Side-chain swaps in a minibinder against an Hsp90 ATPase activator homologue

A leucine on one of the target's strands marked this site, with a glycine-rich loop just after it and several arginines and a lysine nearby. The target was the Activator of Hsp90 ATPase homologue 1/2-like C-terminal domain-containing protein from Alphaproteobacteria, and the binder was an 89-residue helical design.

Target sequence: MTDDPVSALGANRRTDRASRFIRATPKRVYQALTDPGQFAHWIAPEGARATIDRFEPEPDGALQITLTFDPRSGSAKTTANTDVVKGRFLTLDRGRCVKQAFEFESTDPAFAGTMTMTWRLALALGGTTVEVTAEDVPPGISAADHHAGMASSLANLAALFEQDDAA

Starting binder: SKKEKREEKEVKLALEMLDDLDERIDEILDELGDGEMKRRLKRRIKIIRRLLRSGDPRARRIGYRLLRILILIVIFLEFIRERRRRRRR

Predicted structure:
Amino acid sequence: MTDDPVSALGANRRTDRASRFIRATPKRVYQALTDPGQFAHWIAPEGARATIDRFEPEPDGALQITLTFDPRSGSAKTTANTDVVKGRFLTLDRGRCVKQAFEFESTDPAFAGTMTMTWRLALALGGTTVEVTAEDVPPGISAADHHAGMASSLANLAALFEQDDAA
Amino acid sequence: SKKEKREEKEVKLALEMLDDLDERIDEILDELGDGEMKRRLKRRIKIIRRLLRSGDPRARRIGYRLLRILILIVIFLEFIRERRRRRRR
């Protein structure tokens, strides 16, 4: 198994994955992915909040998000603590799958390219198994940080439905 | 009681799962063209819903068991539909 040196220079093929069982129907989880109010509430990882700039849940519809980070979480006393992520919806298979493409607004080549996010909603006993797969992840995004962030987002998604499960 | 509230929440989720299955059965079996299977599964949904709403713990237990079987059937039907879609051009 070998990586072409040219591929290492021009196309990073890293794939990051996370999954979580959620005690909600696939229909309700799908709604949380395709409703801007719900999406904004859960997508940001711990230490950040999301503002939805554009949200057009249809093939090729716009999906643009501004993430605002707590200054204490990354760097103290900075005047710039936001990232703008520009994207679009690719696939909307009701109750089963949402696929999105994202590009980061950055001049740093480590964040260049298009990252594809696939949310698969598998019908399971007592709820839904949600699997998120990020393909072509820019090398500037740490794998450990990305896995933690995806797990954090999945935990927030679960919390929308499991708030009464105190045990 | 806490036990009653937990059971009520579990029944609510089960009934919501049934509604989701009801929609999936329509979508899948309409595409596969199997109206007889659709009618059979729809009758089972009605039975499961009645058992889950009965208020009797034994009836609810039976309802949950039948719901689990129905979920597995629908998962299999999804697989069949996906295989046919990959073969069609």

That leucine, L123, lay against the binder's first and third helices, while binder glutamates paired with the target's K27, R28, R94 and R96. All structures and binding changes here came from a computer model's assessment of each interface, with nothing measured. Each variant was compared with the parent sequence, meaning the best design up to that point.

The L29G+I71T change was predicted to help binding. Neither residue at binder position 29 kept in touch with the target, and T71 rested against target L123 and L125 as the isoleucine had. Binder M17, R24 and L72 gained contacts with target G127, L123 and L125, respectively, so the helices may have settled closer. Both swaps entered the parent sequence.

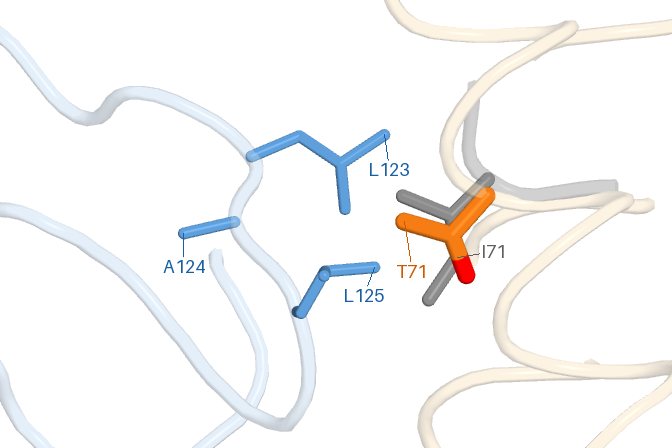
I71T beside target L123, A124 and L125, with the old side chain gray, the new one orange and target residues blue. The close-ups each come from a single predicted structure, whose polar contacts are dashed; some don't hold up in repeat predictions, and the text doesn't count them.

For E16K+R24Q, the computed call was far worse. Binder E16 had formed a salt bridge with target R28, and lysine put a positive charge beside that arginine instead, a likely penalty. Glutamine at 24 only grazed target L123, where the arginine had made firm contact. Both swaps were dropped.

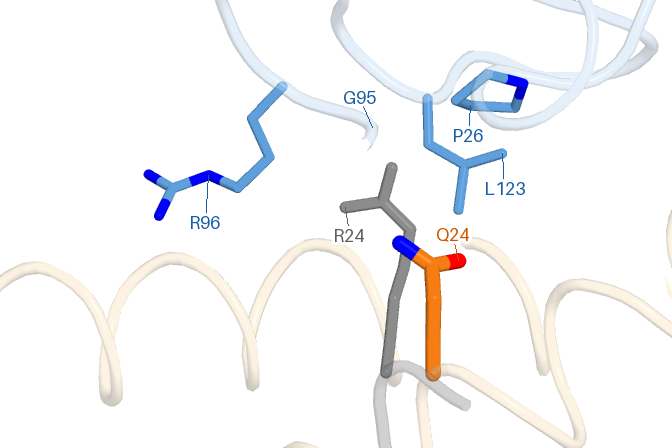
R24Q with target P26, G95, R96 and L123.

With L13V+T71G, the binder's expected affinity fell sharply, and the model could not place it reliably. Binder L13 had lain against target R23 and A24, and T71 against L123 and L125. Shrinking both may have removed too much support, and the parent sequence stood.

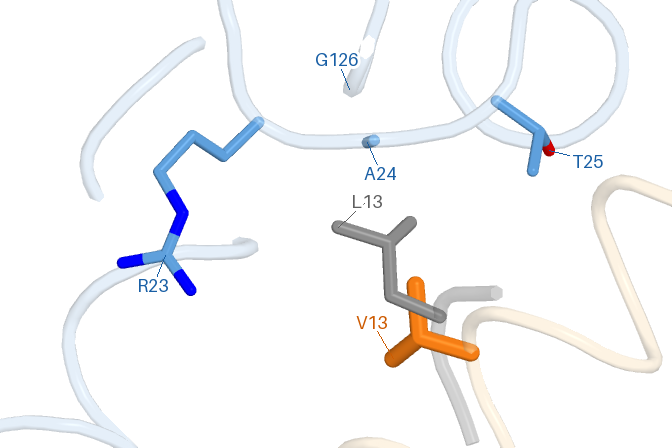
L13V with target R23, A24, T25 and G126.

The L13H+R81Y change improved predicted binding. Histidine kept the contact with target R23 and added a hydrogen bond to the backbone of G126, which leucine's side chain cannot make. Tyrosine lay against target R96, replacing an arginine that had presumably repelled it. Binder E82 and R85 also gained salt bridges to target R96 and D93, respectively. Both swaps were carried forward, though their separate contributions were unknown.

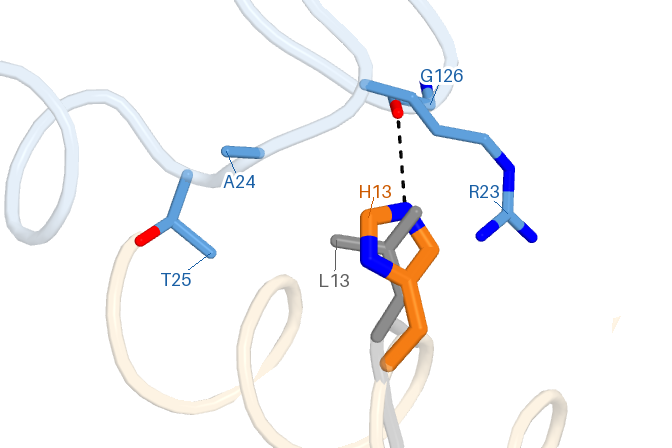
L13H with target R23, A24, T25 and G126.

K2A+D20E drew a prediction of no real difference. Binder K2 had only brushed target A167. The longer E20 kept the aspartate's contact with target P26 and reached T25 and the backbone of K27, but binder R24 and T71 slipped off L123, perhaps cancelling the gain. Neither swap was kept.

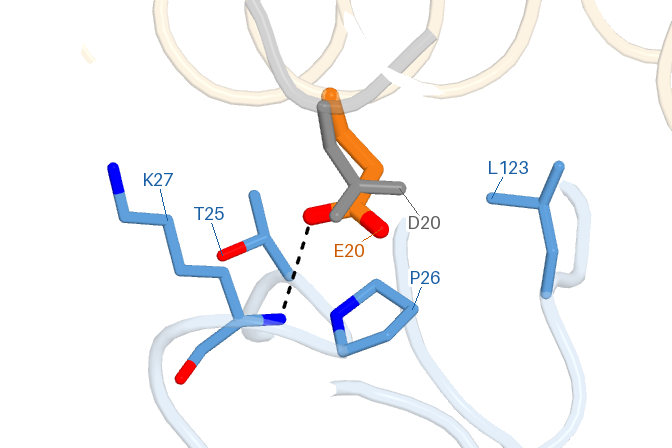
D20E with target T25, P26, K27 and L123.

When the binder carried K5R+E78F, its modelled affinity fell. Binder position 5 stayed clear of the target either way. Phenylalanine could lie against target R96 but could not replace E78's salt bridge to it, the likelier cause, and binder L21 also lost target L123. The variant was set aside.

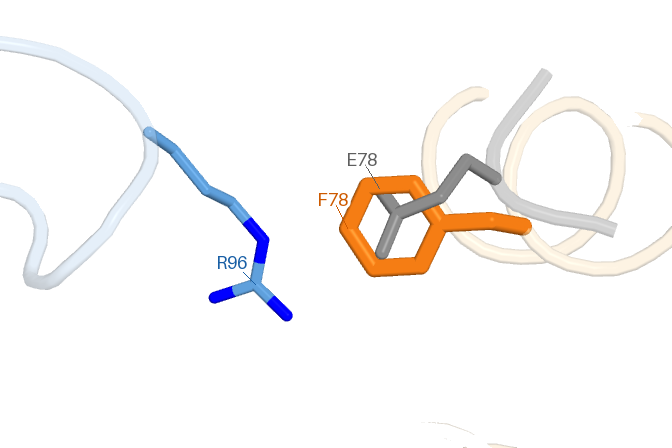
E78F with target R96.

The D20E+I80V change was neutral for predicted binding. Binder position 80 was away from the interface. E20 again reached target T25 and hydrogen bonded to the K27 backbone, and again binder T71 lost target L123. Either acid seemed acceptable at 20, and the parent sequence kept its aspartate and isoleucine.

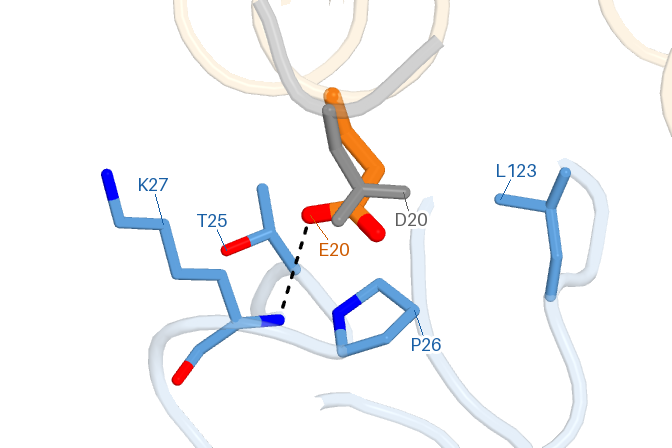
D20E with target T25, P26, K27 and L123.

On H13E+V74W, the model's verdict was far worse. Glutamate formed a salt bridge with target R23 but gave up histidine's hydrogen bond to G126. Binder V74 had sat against target L123, whereas tryptophan hardly reached it, and binder L21 lost that leucine too. The large ring may have disturbed the fit between the helices. Both swaps were discarded.

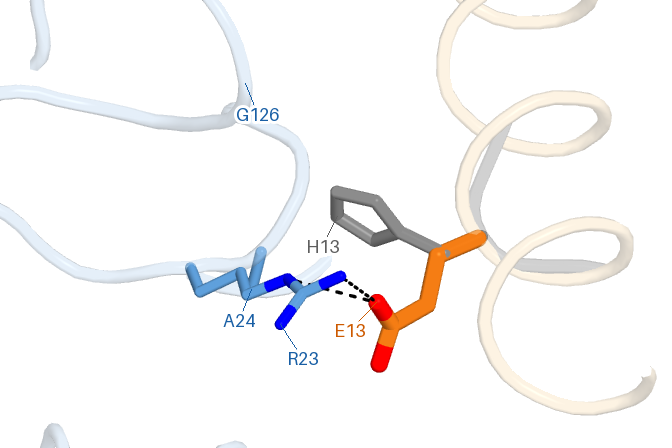
H13E with target R23, A24 and G126.

Given E78L+R85M, the binder's affinity was predicted to drop. L78 touched target L123 but surrendered the salt bridge to R96. Methionine ended binder R85's unfavorable approach to R96, along with its salt bridge to target D93. Greasy side chains appeared to be poor substitutes on this charged patch, and neither stayed.

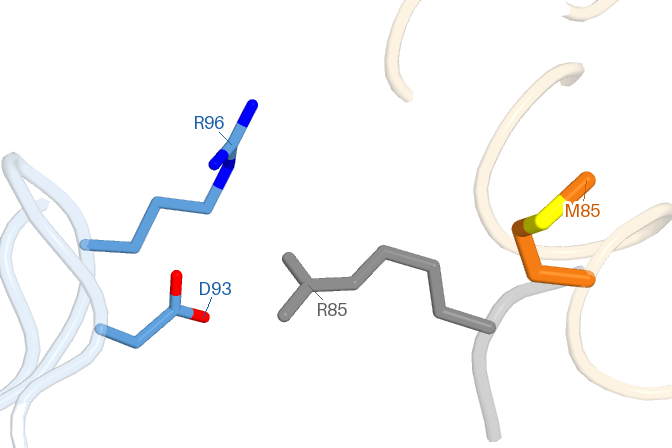
R85M with target D93 and R96.

The L21M+Y81M change left computed binding about the same. M21 covered target L123 as leucine had, and M81 lay along target R96 as tyrosine had, although binder E82 lost its salt bridge there. This suggested that position 81 could manage with an uncharged side chain lacking a ring. The parent sequence was retained.

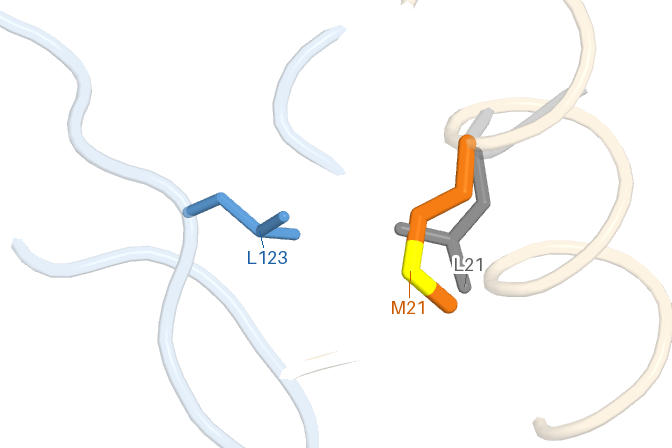
L21M with target L123.

For E23A+E27D, the predicted call was worse. Binder E23 had bridged to target K27 and R94, and binder E27 to R94 and R96. Neither replacement held a contact. Aspartate preserved the charge but is a carbon shorter, so reach probably mattered too. Both glutamates stayed.

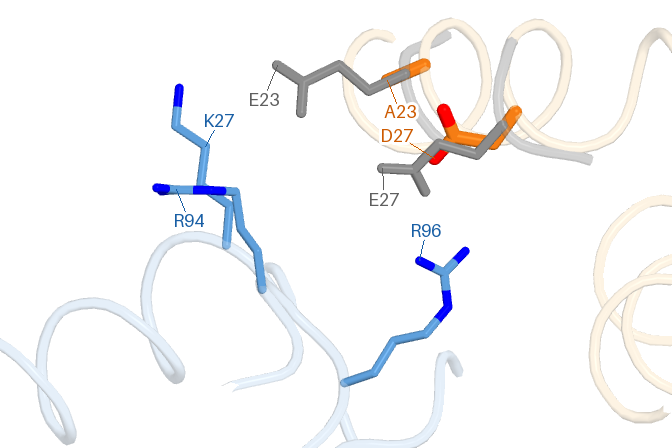
E23A and E27D with target K27, R94 and R96.

With H13S+E27Q in place, expected affinity fell a long way. Serine, probably too short, lost histidine's contacts with target R23 and G126. Glutamine had the length to hydrogen bond with target R96, but no charge for the former salt bridges to R94 and R96. Neither swap was adopted.

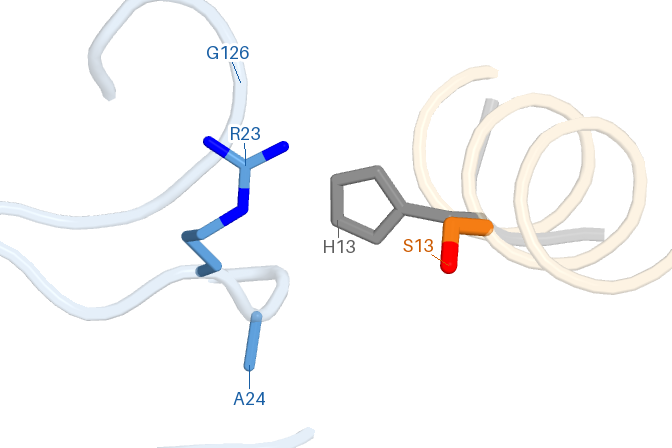
H13S with target R23, A24 and G126.

The E23G+L72D change badly hurt predicted binding. Glycine removed the salt bridges to target K27 and R94, and it also tends to loosen helices. Aspartate set a charge beside the hydrophobic target L125 and scarcely met it, where binder L72 had fitted against it. Binder R68 lost L125 as well, and the variant was dropped.

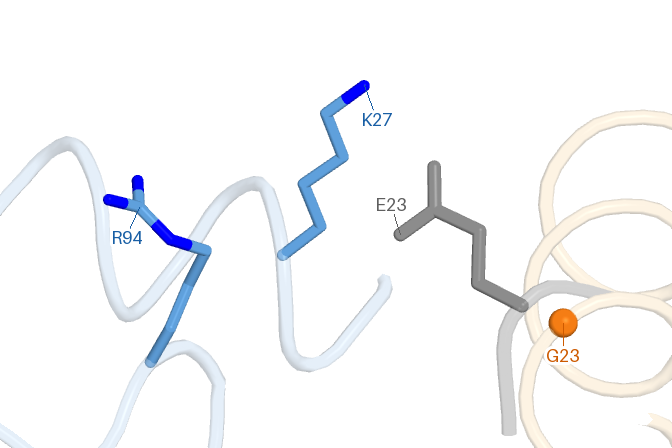
E23G with target K27 and R94.

M17Y+E82V came out worse in the prediction. Tyrosine kept methionine's contacts with target T25, G126 and G127, added P26 and L123, and hydrogen bonded to the A124 and G127 backbone. However, valine lost E82's salt bridge to target R96, binder T71 and V74 left L123, and binder I75 left A124. The ring may have displaced the third helix, or the missing charge may have been responsible. Neither swap was kept.

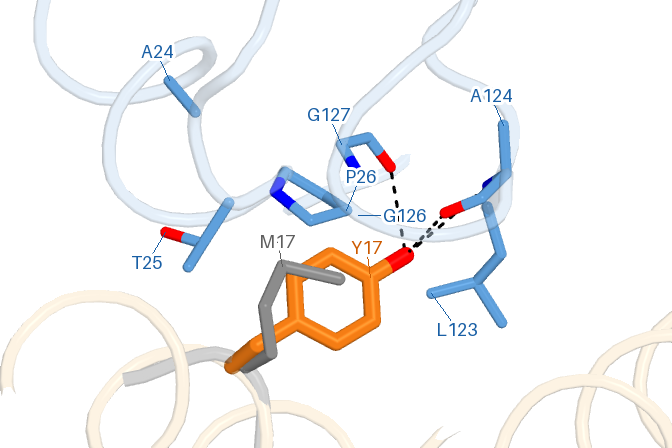
M17Y with target A24, T25, P26, L123, A124, G126 and G127.

Carrying K2L+R24L lowered the binder's modelled affinity. Position 2 lost only its faint touch on target A167. Binder R24 had stretched across target P26 and L123 and hydrogen bonded to the G95 backbone, while leucine merely skimmed R96 and L123. Arginine's reach apparently outweighed its closeness to the positive R96, and the parent sequence stood.

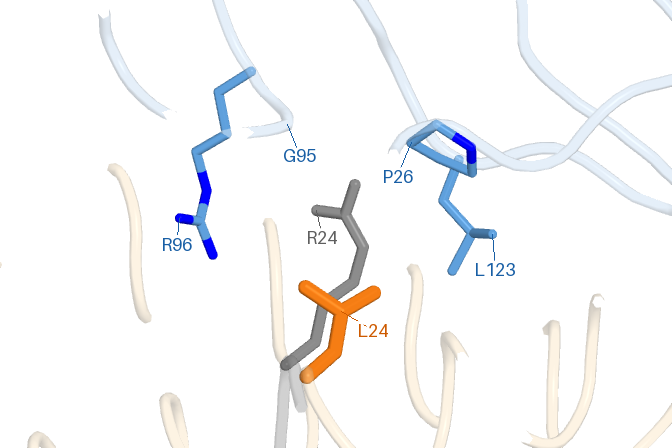
R24L with target P26, G95, R96 and L123.

The D20Q+R24D change was predicted to harm binding severely, leaving no trustworthy bound arrangement to inspect. Aspartate at 24 might have seemed a match for target R96, but it lacked arginine's length and hydrogen bond donors. Glutamine also removed the binder's acid beside target P26, so the blame could not be divided. Both were rejected.

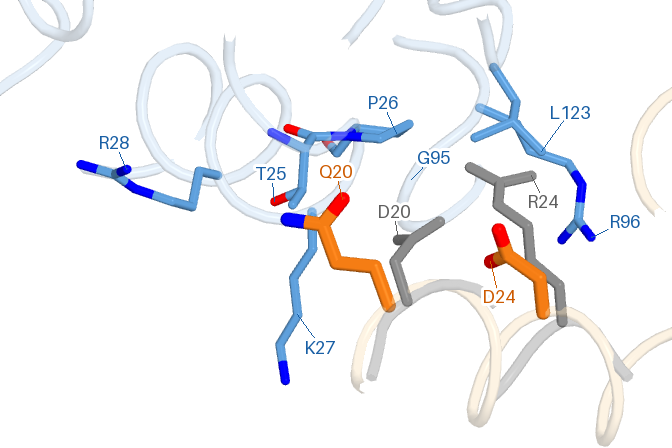
R24D and D20Q, laid onto the earlier design's pose, with target T25, P26, K27, R28, G95, R96 and L123.

The best design overall carried L13H+L29G+I71T+R81Y. Its predicted binding was far better than the start's, and the model was confident in its interface.

Final binder: SKKEKREEKEVKHALEMLDDLDERIDEIGDELGDGEMKRRLKRRIKIIRRLLRSGDPRARRIGYRLLRILTLIVIFLEFIYERRRRRRR

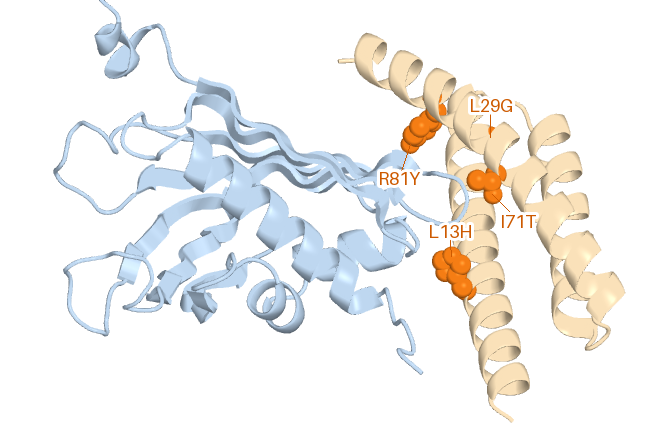
The final complex, with the target pale blue, the binder pale orange and side chains that differ from the start as orange spheres.

Since swaps always came in pairs, the preferences at single positions remained inferences. The predictions favored modest, uncharged side chains around target L123 and L125, supplied by binder L21, T71, L72, V74 and I75. Along the adjoining loop, they favored H13 and M17, with histidine bonding to the target's G126 backbone. For the target's basic residues they favored glutamates at binder 16, 23, 27, 78 and probably 82, with uncharged tyrosine or methionine at 81. Binder R24 appeared worth keeping for its reach to the target's G95 backbone, as did R85 opposite target D93, while position 20 took either acid.

The changes to avoid, by these predictions, were shortening or neutralizing those glutamates, replacing R24, putting a positive charge opposite target R28 or an acid against L125, shrinking positions 13 and 71 together, and crowding L123 with large rings.